# Supplementary Note: Sequential Changes to an Antibody Fv Against an Actinomycete Acetyltransferase

The target is an acetyltransferase from Actinomycetes; the sequence used may be one domain of it. The binder is an antibody Fv, a heavy-chain variable domain paired with a light-chain one. All structures and binding effects described here are computed predictions, and none has been measured.

Target sequence: MADELSGIRILRRRLEEMDAVMLYRLLWMRSRVFNGEQHATDDDLDGRDLEPSSSLMWAQRDGLPIASLRLLDEDGTTVIGRLVTEPEYRGRGIAGALLRDVLDVTEGPLVLHAQAHLADWYARFGFIVDGPEFMEAGIPHVPMRMTR

Starting design: VH: EVQLQESGPSLVKPSQTLSLTCSVTGDSVTDNLWSWIRKFPGNKLEYMGYIVYLGNTGYHPSLKSRISITRDTSKNQYYLQLNSVTTEDTATYYCARNILDYWGQGTSVTVSS VL: DIVLTQSPATLSVTPGDSVSLSCRASQSVSSLLHWYQQKSHESPRLLIKYASTLESGIPSRFSGSGSGTDFTLSINSVETEDFGMYFCQQNYLPPRTFGGGTKLEIK

Residues are numbered sequentially along each chain as shown, not by an antibody numbering scheme.

## The site and the starting interface

The modelled site combines helical residues of the target (Arg100, Leu103, Ala116, His117, Ala119, Asp120, Ala123, Arg124, Phe125) with nearby loops (Gly126 to Glu133, and Thr147 and Arg148) and two strand residues, Val142 and Met146. It offers positive charge at Arg100 and Arg124, negative charge at Asp120 and Glu133, and greasy patches between them.

In the starting design, the heavy chain covers the arginine side. Heavy-chain Asp31 forms a salt bridge with target Arg100, Asn32 hydrogen-bonds to Arg124, and Leu33, Val52 and Tyr53 supply nonpolar contact. The light chain covers Asp120 and the loops, through Ser30, Leu32, His34, Tyr50 and the run from Asn91 to Pro94.

Each trial below modifies the current lead, which at first is the starting design. A variant replaces the lead only if it is predicted to be better.

## 1. Light-chain Y92F

Light-chain Tyr92 lies in CDR-L3. It packs against target Val129 and its side chain hydrogen-bonds to the backbone of Gly131 and Glu133. The change to phenylalanine keeps the aromatic ring and removes the hydroxyl.

Y92F likely disfavors complex formation, and by a large margin; the starting design stays the lead. The model settles on no reliable placement for the variant, so there are no new contacts to read. A plausible reason is the lost hydroxyl, since phenylalanine cannot make the polar contacts to the loop.

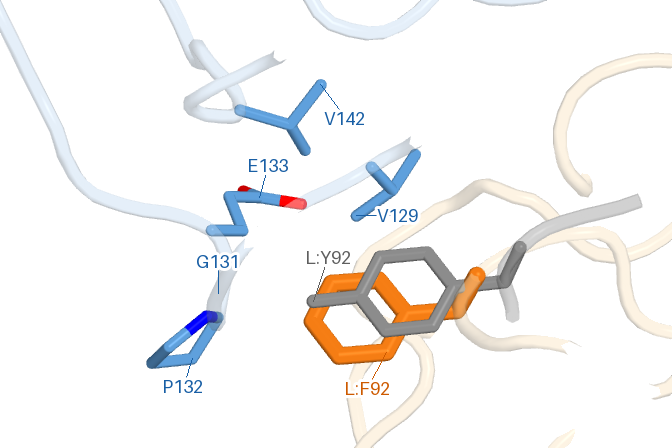
Light-chain Y92F with target Val129, Gly131, Pro132, Glu133 and Val142; the old side chain is gray, the new one orange and the target residues blue. Only one of the repeated predictions is pictured each time, with dashes for its possible hydrogen bonds; the text follows the consensus of the predictions, so the two can differ.

## 2. Light-chain N91L

Next to Tyr92, light-chain Asn91 hydrogen-bonds to target Asp120 and packs against it. Leucine is similar in size but has a purely nonpolar side chain.

Consider N91L: it is predicted to hurt binding to the target severely, and the lead is unchanged. Again the predicted complex is too uncertain to assign contacts to Leu91. The likely problem is a nonpolar group facing a charged aspartate with no means of hydrogen-bonding to it.

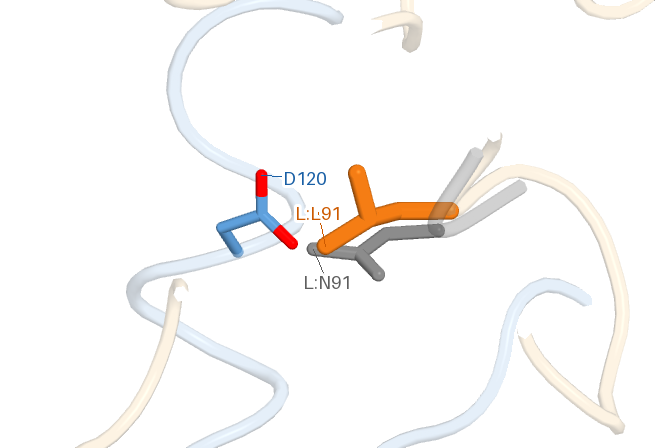
Light-chain N91L, with the variant laid onto the earlier design's pose, and target Asp120.

## 3. Heavy-chain Y53T

Heavy-chain Tyr53, in CDR-H2, packs on target Arg100 and Leu103 and hydrogen-bonds to Asp104. Threonine keeps a hydroxyl but is much smaller and has no ring.

Against the target, the Y53T variant is predicted to perform far worse than the current lead, which is kept. No dependable binding arrangement emerges for it. The loss of the broad aromatic surface probably matters, because threonine is too small to replace it.

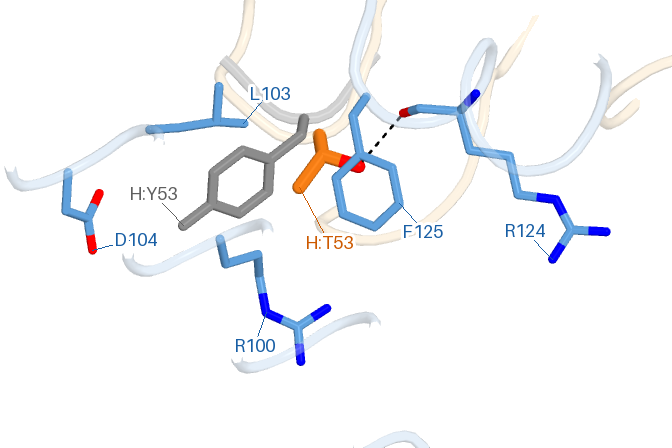
Heavy-chain Y53T with target Arg100, Leu103, Asp104, Arg124 and Phe125.

## 4. Light-chain Y92H

This trial returns to light-chain Tyr92, with its packing on target Val129 and its hydrogen bonds to the backbone of Gly131 and Glu133. Histidine is also aromatic, but smaller and more polar.

Y92H likely leaves complex formation about as favorable as before, so the lead stays. The binder is modelled in a different pose, however, where His92 makes only marginal contact with target Thr147 and Arg148. The result therefore says little about whether histidine can do tyrosine's job in the original arrangement.

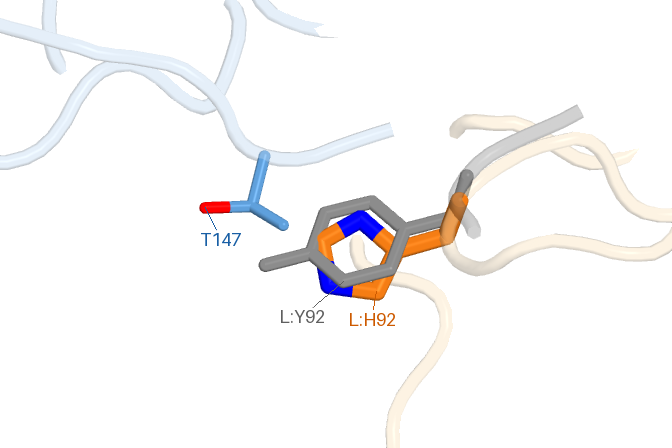
Light-chain Y92H, with the old binder laid onto the new pose, and target Thr147.

## 5. Heavy-chain N32D

Heavy-chain Asn32, in CDR-H1, hydrogen-bonds to target Arg124. Aspartate has nearly the same shape but carries a negative charge.

The N32D change is predicted to help binding to the target, and the variant becomes the current lead. Asp32 now forms a salt bridge with Arg124 and packs against it. Around it, the backbones of heavy-chain Asp31 and Tyr53 gain hydrogen bonds with Arg124 and Tyr53 also packs on Phe125, while Asn98 no longer packs on Arg124. The simplest inference is that a negative charge suits the positively charged arginine better than a neutral amide does.

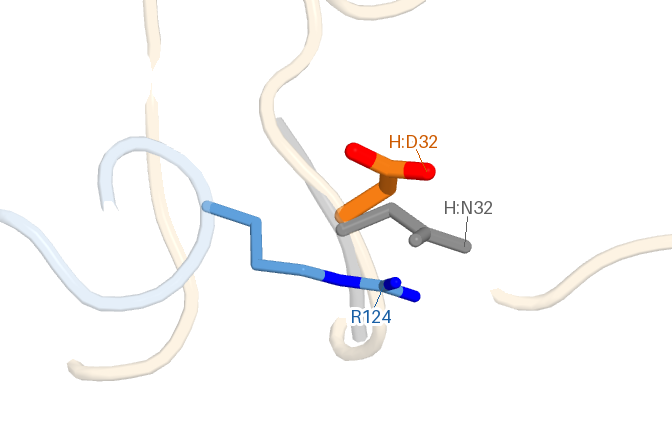
Heavy-chain N32D with target Arg124.

## 6. Heavy-chain N98R + light-chain L32D

In the current lead, the side chain of heavy-chain Asn98, in CDR-H3, hydrogen-bonds to the backbone of target Asp120. Light-chain Leu32, in CDR-L1, packs on Ala119. The two changes put a long positive side chain at the first position and a negative one at the second.

Against the target, the N98R + L32D variant is predicted to perform far worse than the current lead, which is retained. The pose shifts: Arg98 only grazes target Ala97 and Asp101, and Asp32 of the light chain sits near Asp104, which has the same charge. That repulsion may contribute, but the trial cannot divide the blame between the two changes.

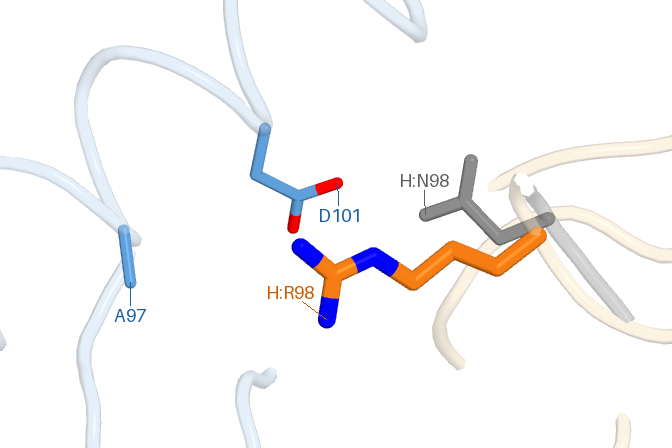
Heavy-chain N98R, with the old binder laid onto the new pose, and target Ala97 and Asp101.

## 7. Heavy-chain N56Q + G58Y

Both positions are in CDR-H2, at the edge of the interface. Heavy-chain Asn56 makes only slight contact with target Arg148, and Gly58, having no side chain, makes no steady contact. Glutamine lengthens the first side chain while keeping its amide; tyrosine introduces a large aromatic one at the second.

N56Q + G58Y likely favors complex formation, and the pair is carried forward in the new lead. The Gln56 side chain hydrogen-bonds to the backbone of Thr147. The Tyr58 side chain hydrogen-bonds to the backbone of Gly126 and packs on Ile128. The gain plausibly comes from bringing underused positions into contact, though the share due to each change is unknown.

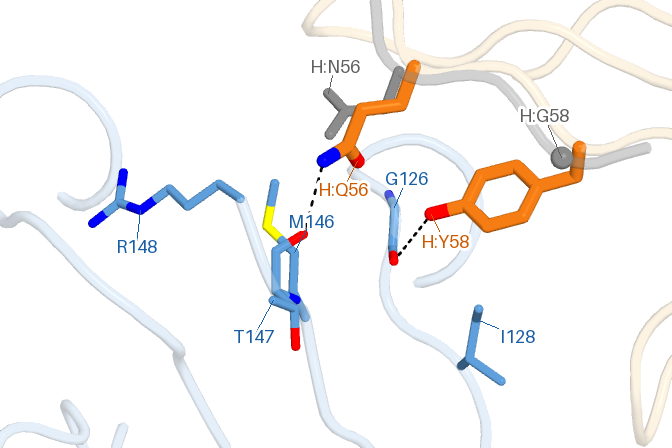
Heavy-chain N56Q and G58Y with target Gly126, Ile128, Met146, Thr147 and Arg148.

## 8. Heavy-chain D32W + light-chain S31H

Heavy-chain Asp32 holds its salt bridge with target Arg124. Light-chain Ser31, in CDR-L1, lies at the margin, with slight contact to Ala116. The changes replace the charge with a large aromatic ring and the small serine with histidine.

The D32W + S31H pair is predicted to hurt binding to the target badly, so the lead does not change. Trp32 still packs on Arg124 but has no charge to pair with it, and His31 finds no steady contact. Heavy-chain Asn98 also loses its hydrogen bond to the backbone of Asp120, and light-chain Tyr50 its packing on His117. The missing salt bridge is a reasonable suspect, although the changes were made together.

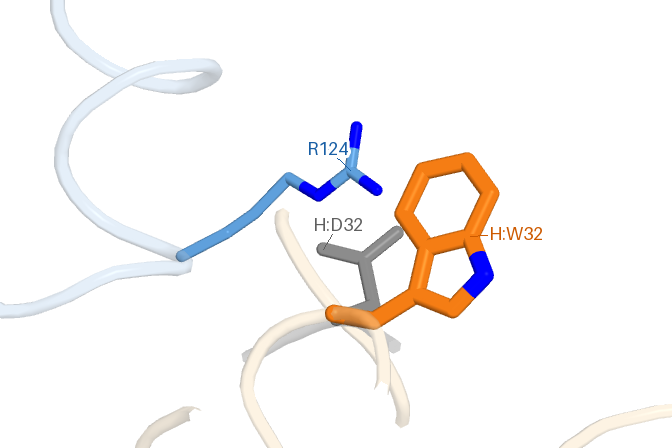
Heavy-chain D32W with target Arg124.

## 9. Heavy-chain Y53Q + I99N

Heavy-chain Tyr53 packs on target Arg100, Leu103 and Phe125, and its backbone hydrogen-bonds with that of Arg124. Heavy-chain Ile99, in CDR-H3, packs on Asp120. Both changes introduce polar amide side chains.

Against the target, the Y53Q + I99N variant is predicted to perform far worse than the current lead, which stays in place. The complex is not predicted clearly enough to describe contacts for either new residue. Lost nonpolar surface is a likely factor, but the pair does not show which position matters more.

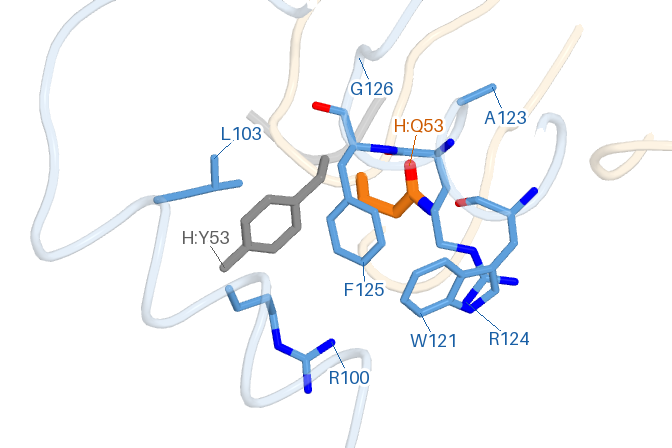
Heavy-chain Y53Q, with the variant laid onto the earlier design's pose, and target Arg100, Leu103, Trp121, Ala123, Arg124, Phe125 and Gly126.

## 10. Heavy-chain L33N

Heavy-chain Leu33, in CDR-H1, packs on target Ala123 and on Arg124. Asparagine is close in size but polar.

L33N likely disfavors complex formation strongly, and the lead is kept. With no trustworthy pose for the variant, the fate of these contacts cannot be followed. A polar amide is probably a poor partner for the nonpolar surface at Ala123.

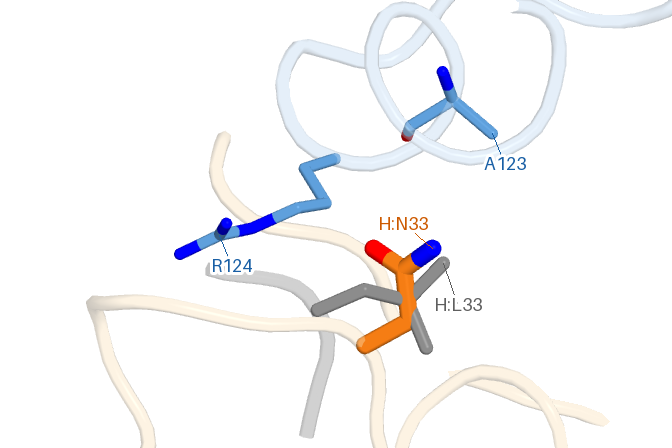
Heavy-chain L33N with target Ala123 and Arg124.

## 11. Heavy-chain D32N + N98D

Heavy-chain Asp32 forms the salt bridge with target Arg124, and the Asn98 side chain hydrogen-bonds to the backbone of Asp120. Together the changes move a negative charge from position 32 to position 98.

D32N + N98D is predicted to make no real difference to binding, so the lead stays. Asn32 hydrogen-bonds to Arg124 and packs on it, while Asp98 takes over the salt bridge. Light-chain Tyr92 gains a hydrogen bond to the backbone of Glu133, and heavy-chain Asp31 loses its backbone bond to Arg124. The even result fits an arginine that still has an acidic partner, now supplied from another loop.

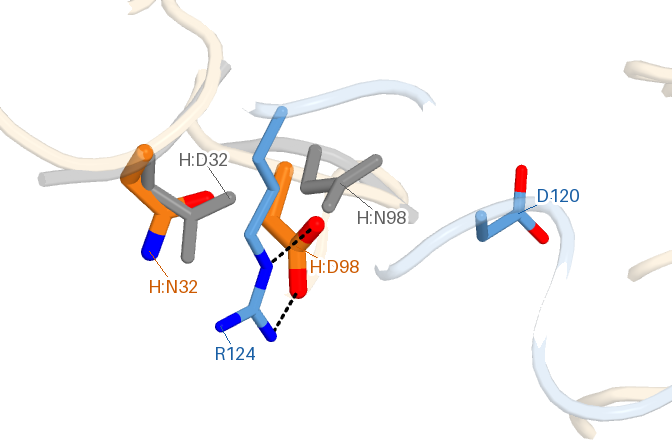
Heavy-chain N98D and D32N with target Asp120 and Arg124.

## 12. Light-chain N91F

Light-chain Asn91 still hydrogen-bonds to target Asp120 and packs on it. Phenylalanine is larger, aromatic and nonpolar.

Against the target, the N91F variant is predicted to perform worse than the current lead, which is retained. Phe91 packs on Ala119 and Asp120 but cannot keep the hydrogen bond. Light-chain Tyr50 gains hydrogen bonds to the backbone of His117 and Asp120, while light-chain Arg96 loses its salt bridge with Asp120. The added packing apparently does not repay the lost polar contacts.

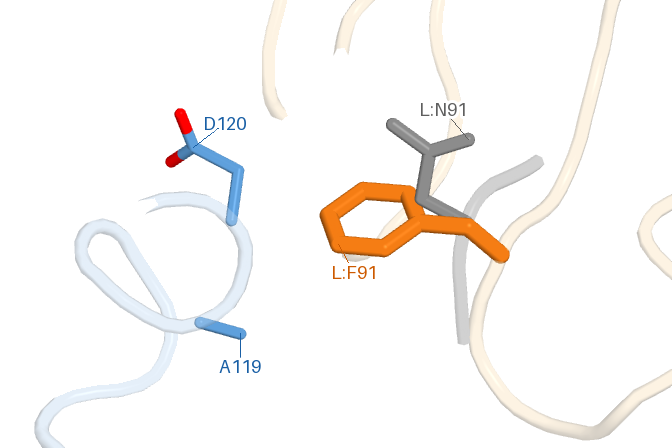
Light-chain N91F with target Ala119 and Asp120.

## 13. Light-chain Y50H

Light-chain Tyr50, in CDR-L2, packs on target His117. Histidine is a smaller aromatic residue with ring nitrogens that can take part in hydrogen bonds.

Y50H likely favors complex formation, and the variant becomes the current lead. His50 keeps the packing on His117 and adds a hydrogen bond to Asp120. That extra polar contact with an acidic residue is the probable source of the gain.

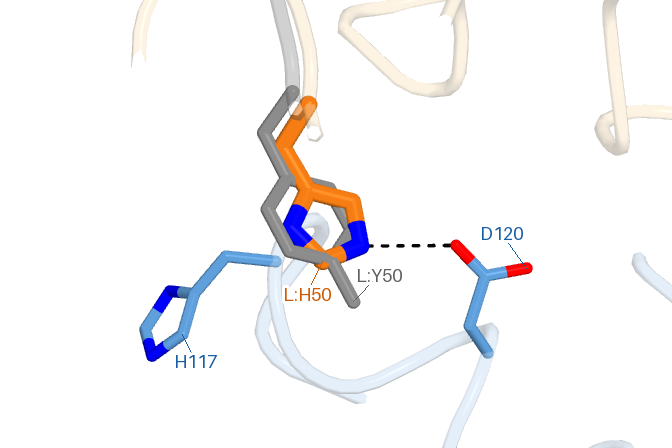
Light-chain Y50H with target His117 and Asp120.

## 14. Heavy-chain D31E

In the current lead, heavy-chain Asp31 contacts target Arg124 through a backbone hydrogen bond. Glutamate keeps the negative charge on a longer side chain.

D31E is predicted to leave binding to the target essentially unchanged, and the lead stands. Glu31 retains the backbone bond and adds a salt bridge with Arg100. The contacts do not explain why this brings no predicted benefit.

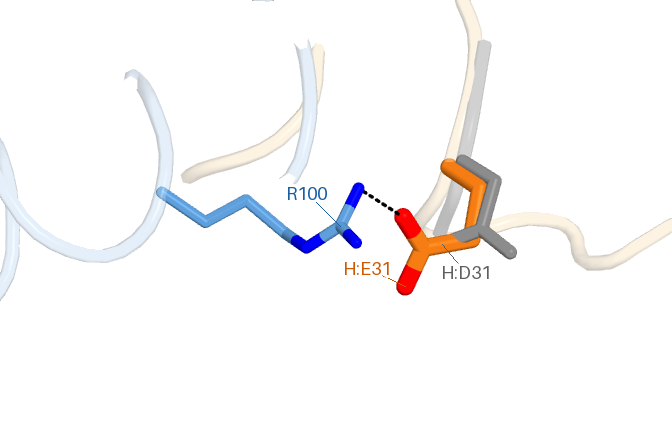
Heavy-chain D31E with target Arg100.

## The final design

The best design overall is the lead from trial 13. It carries heavy-chain N32D, N56Q and G58Y and light-chain Y50H, and is predicted to bind far better than the starting design.

Final design: VH: EVQLQESGPSLVKPSQTLSLTCSVTGDSVTDDLWSWIRKFPGNKLEYMGYIVYLGQTYYHPSLKSRISITRDTSKNQYYLQLNSVTTEDTATYYCARNILDYWGQGTSVTVSS VL: DIVLTQSPATLSVTPGDSVSLSCRASQSVSSLLHWYQQKSHESPRLLIKHASTLESGIPSRFSGSGSGTDFTLSINSVETEDFGMYFCQQNYLPPRTFGGGTKLEIK

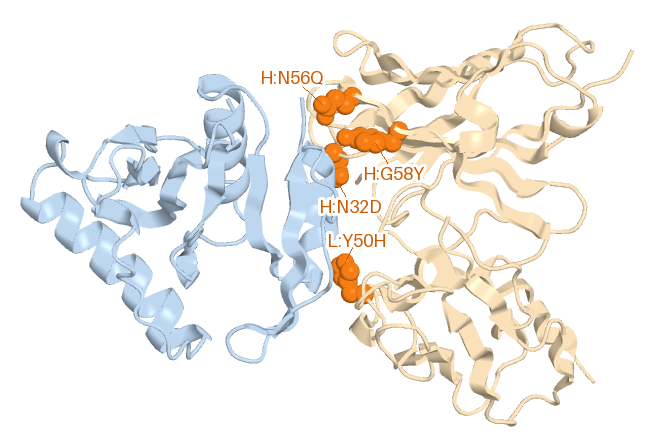
The whole final complex, with the target pale blue, the binder pale orange and the side chains that differ from the start shown as orange spheres.

## What this target wants from a binder

The predictions favor an acidic side chain from the heavy chain against target Arg124. Position 32 serves well, and position 98 appears able to take over the role. Tryptophan at position 32 fares badly, though only in combination with another change.

Beside that charge, the heavy chain needs nonpolar and aromatic surface. Leu33 should stay nonpolar, and Tyr53 should stay large and aromatic: threonine is strongly disfavored there, and glutamine also fails, alongside a change at Ile99. At the edge of CDR-H2, glutamine at 56 and tyrosine at 58 are favored as a pair that reaches the target's backbone.

On the light chain, target Asp120 calls for hydrogen-bonding side chains. Asn91 meets that need, and neither leucine nor phenylalanine replaces it; histidine at position 50 adds to it. Tyr92 seems to need its hydroxyl as well as its ring, while histidine there is tolerated only in a different pose.

The main things to avoid are nonpolar replacements facing Asp120, polar ones at Leu33, and the loss of Tyr53's bulk. Adding acid near Asp104 also looks risky, though that rests on a paired change. Other contacts, such as heavy-chain Val52 and light-chain His34 and Arg96, were never varied, so their importance remains open.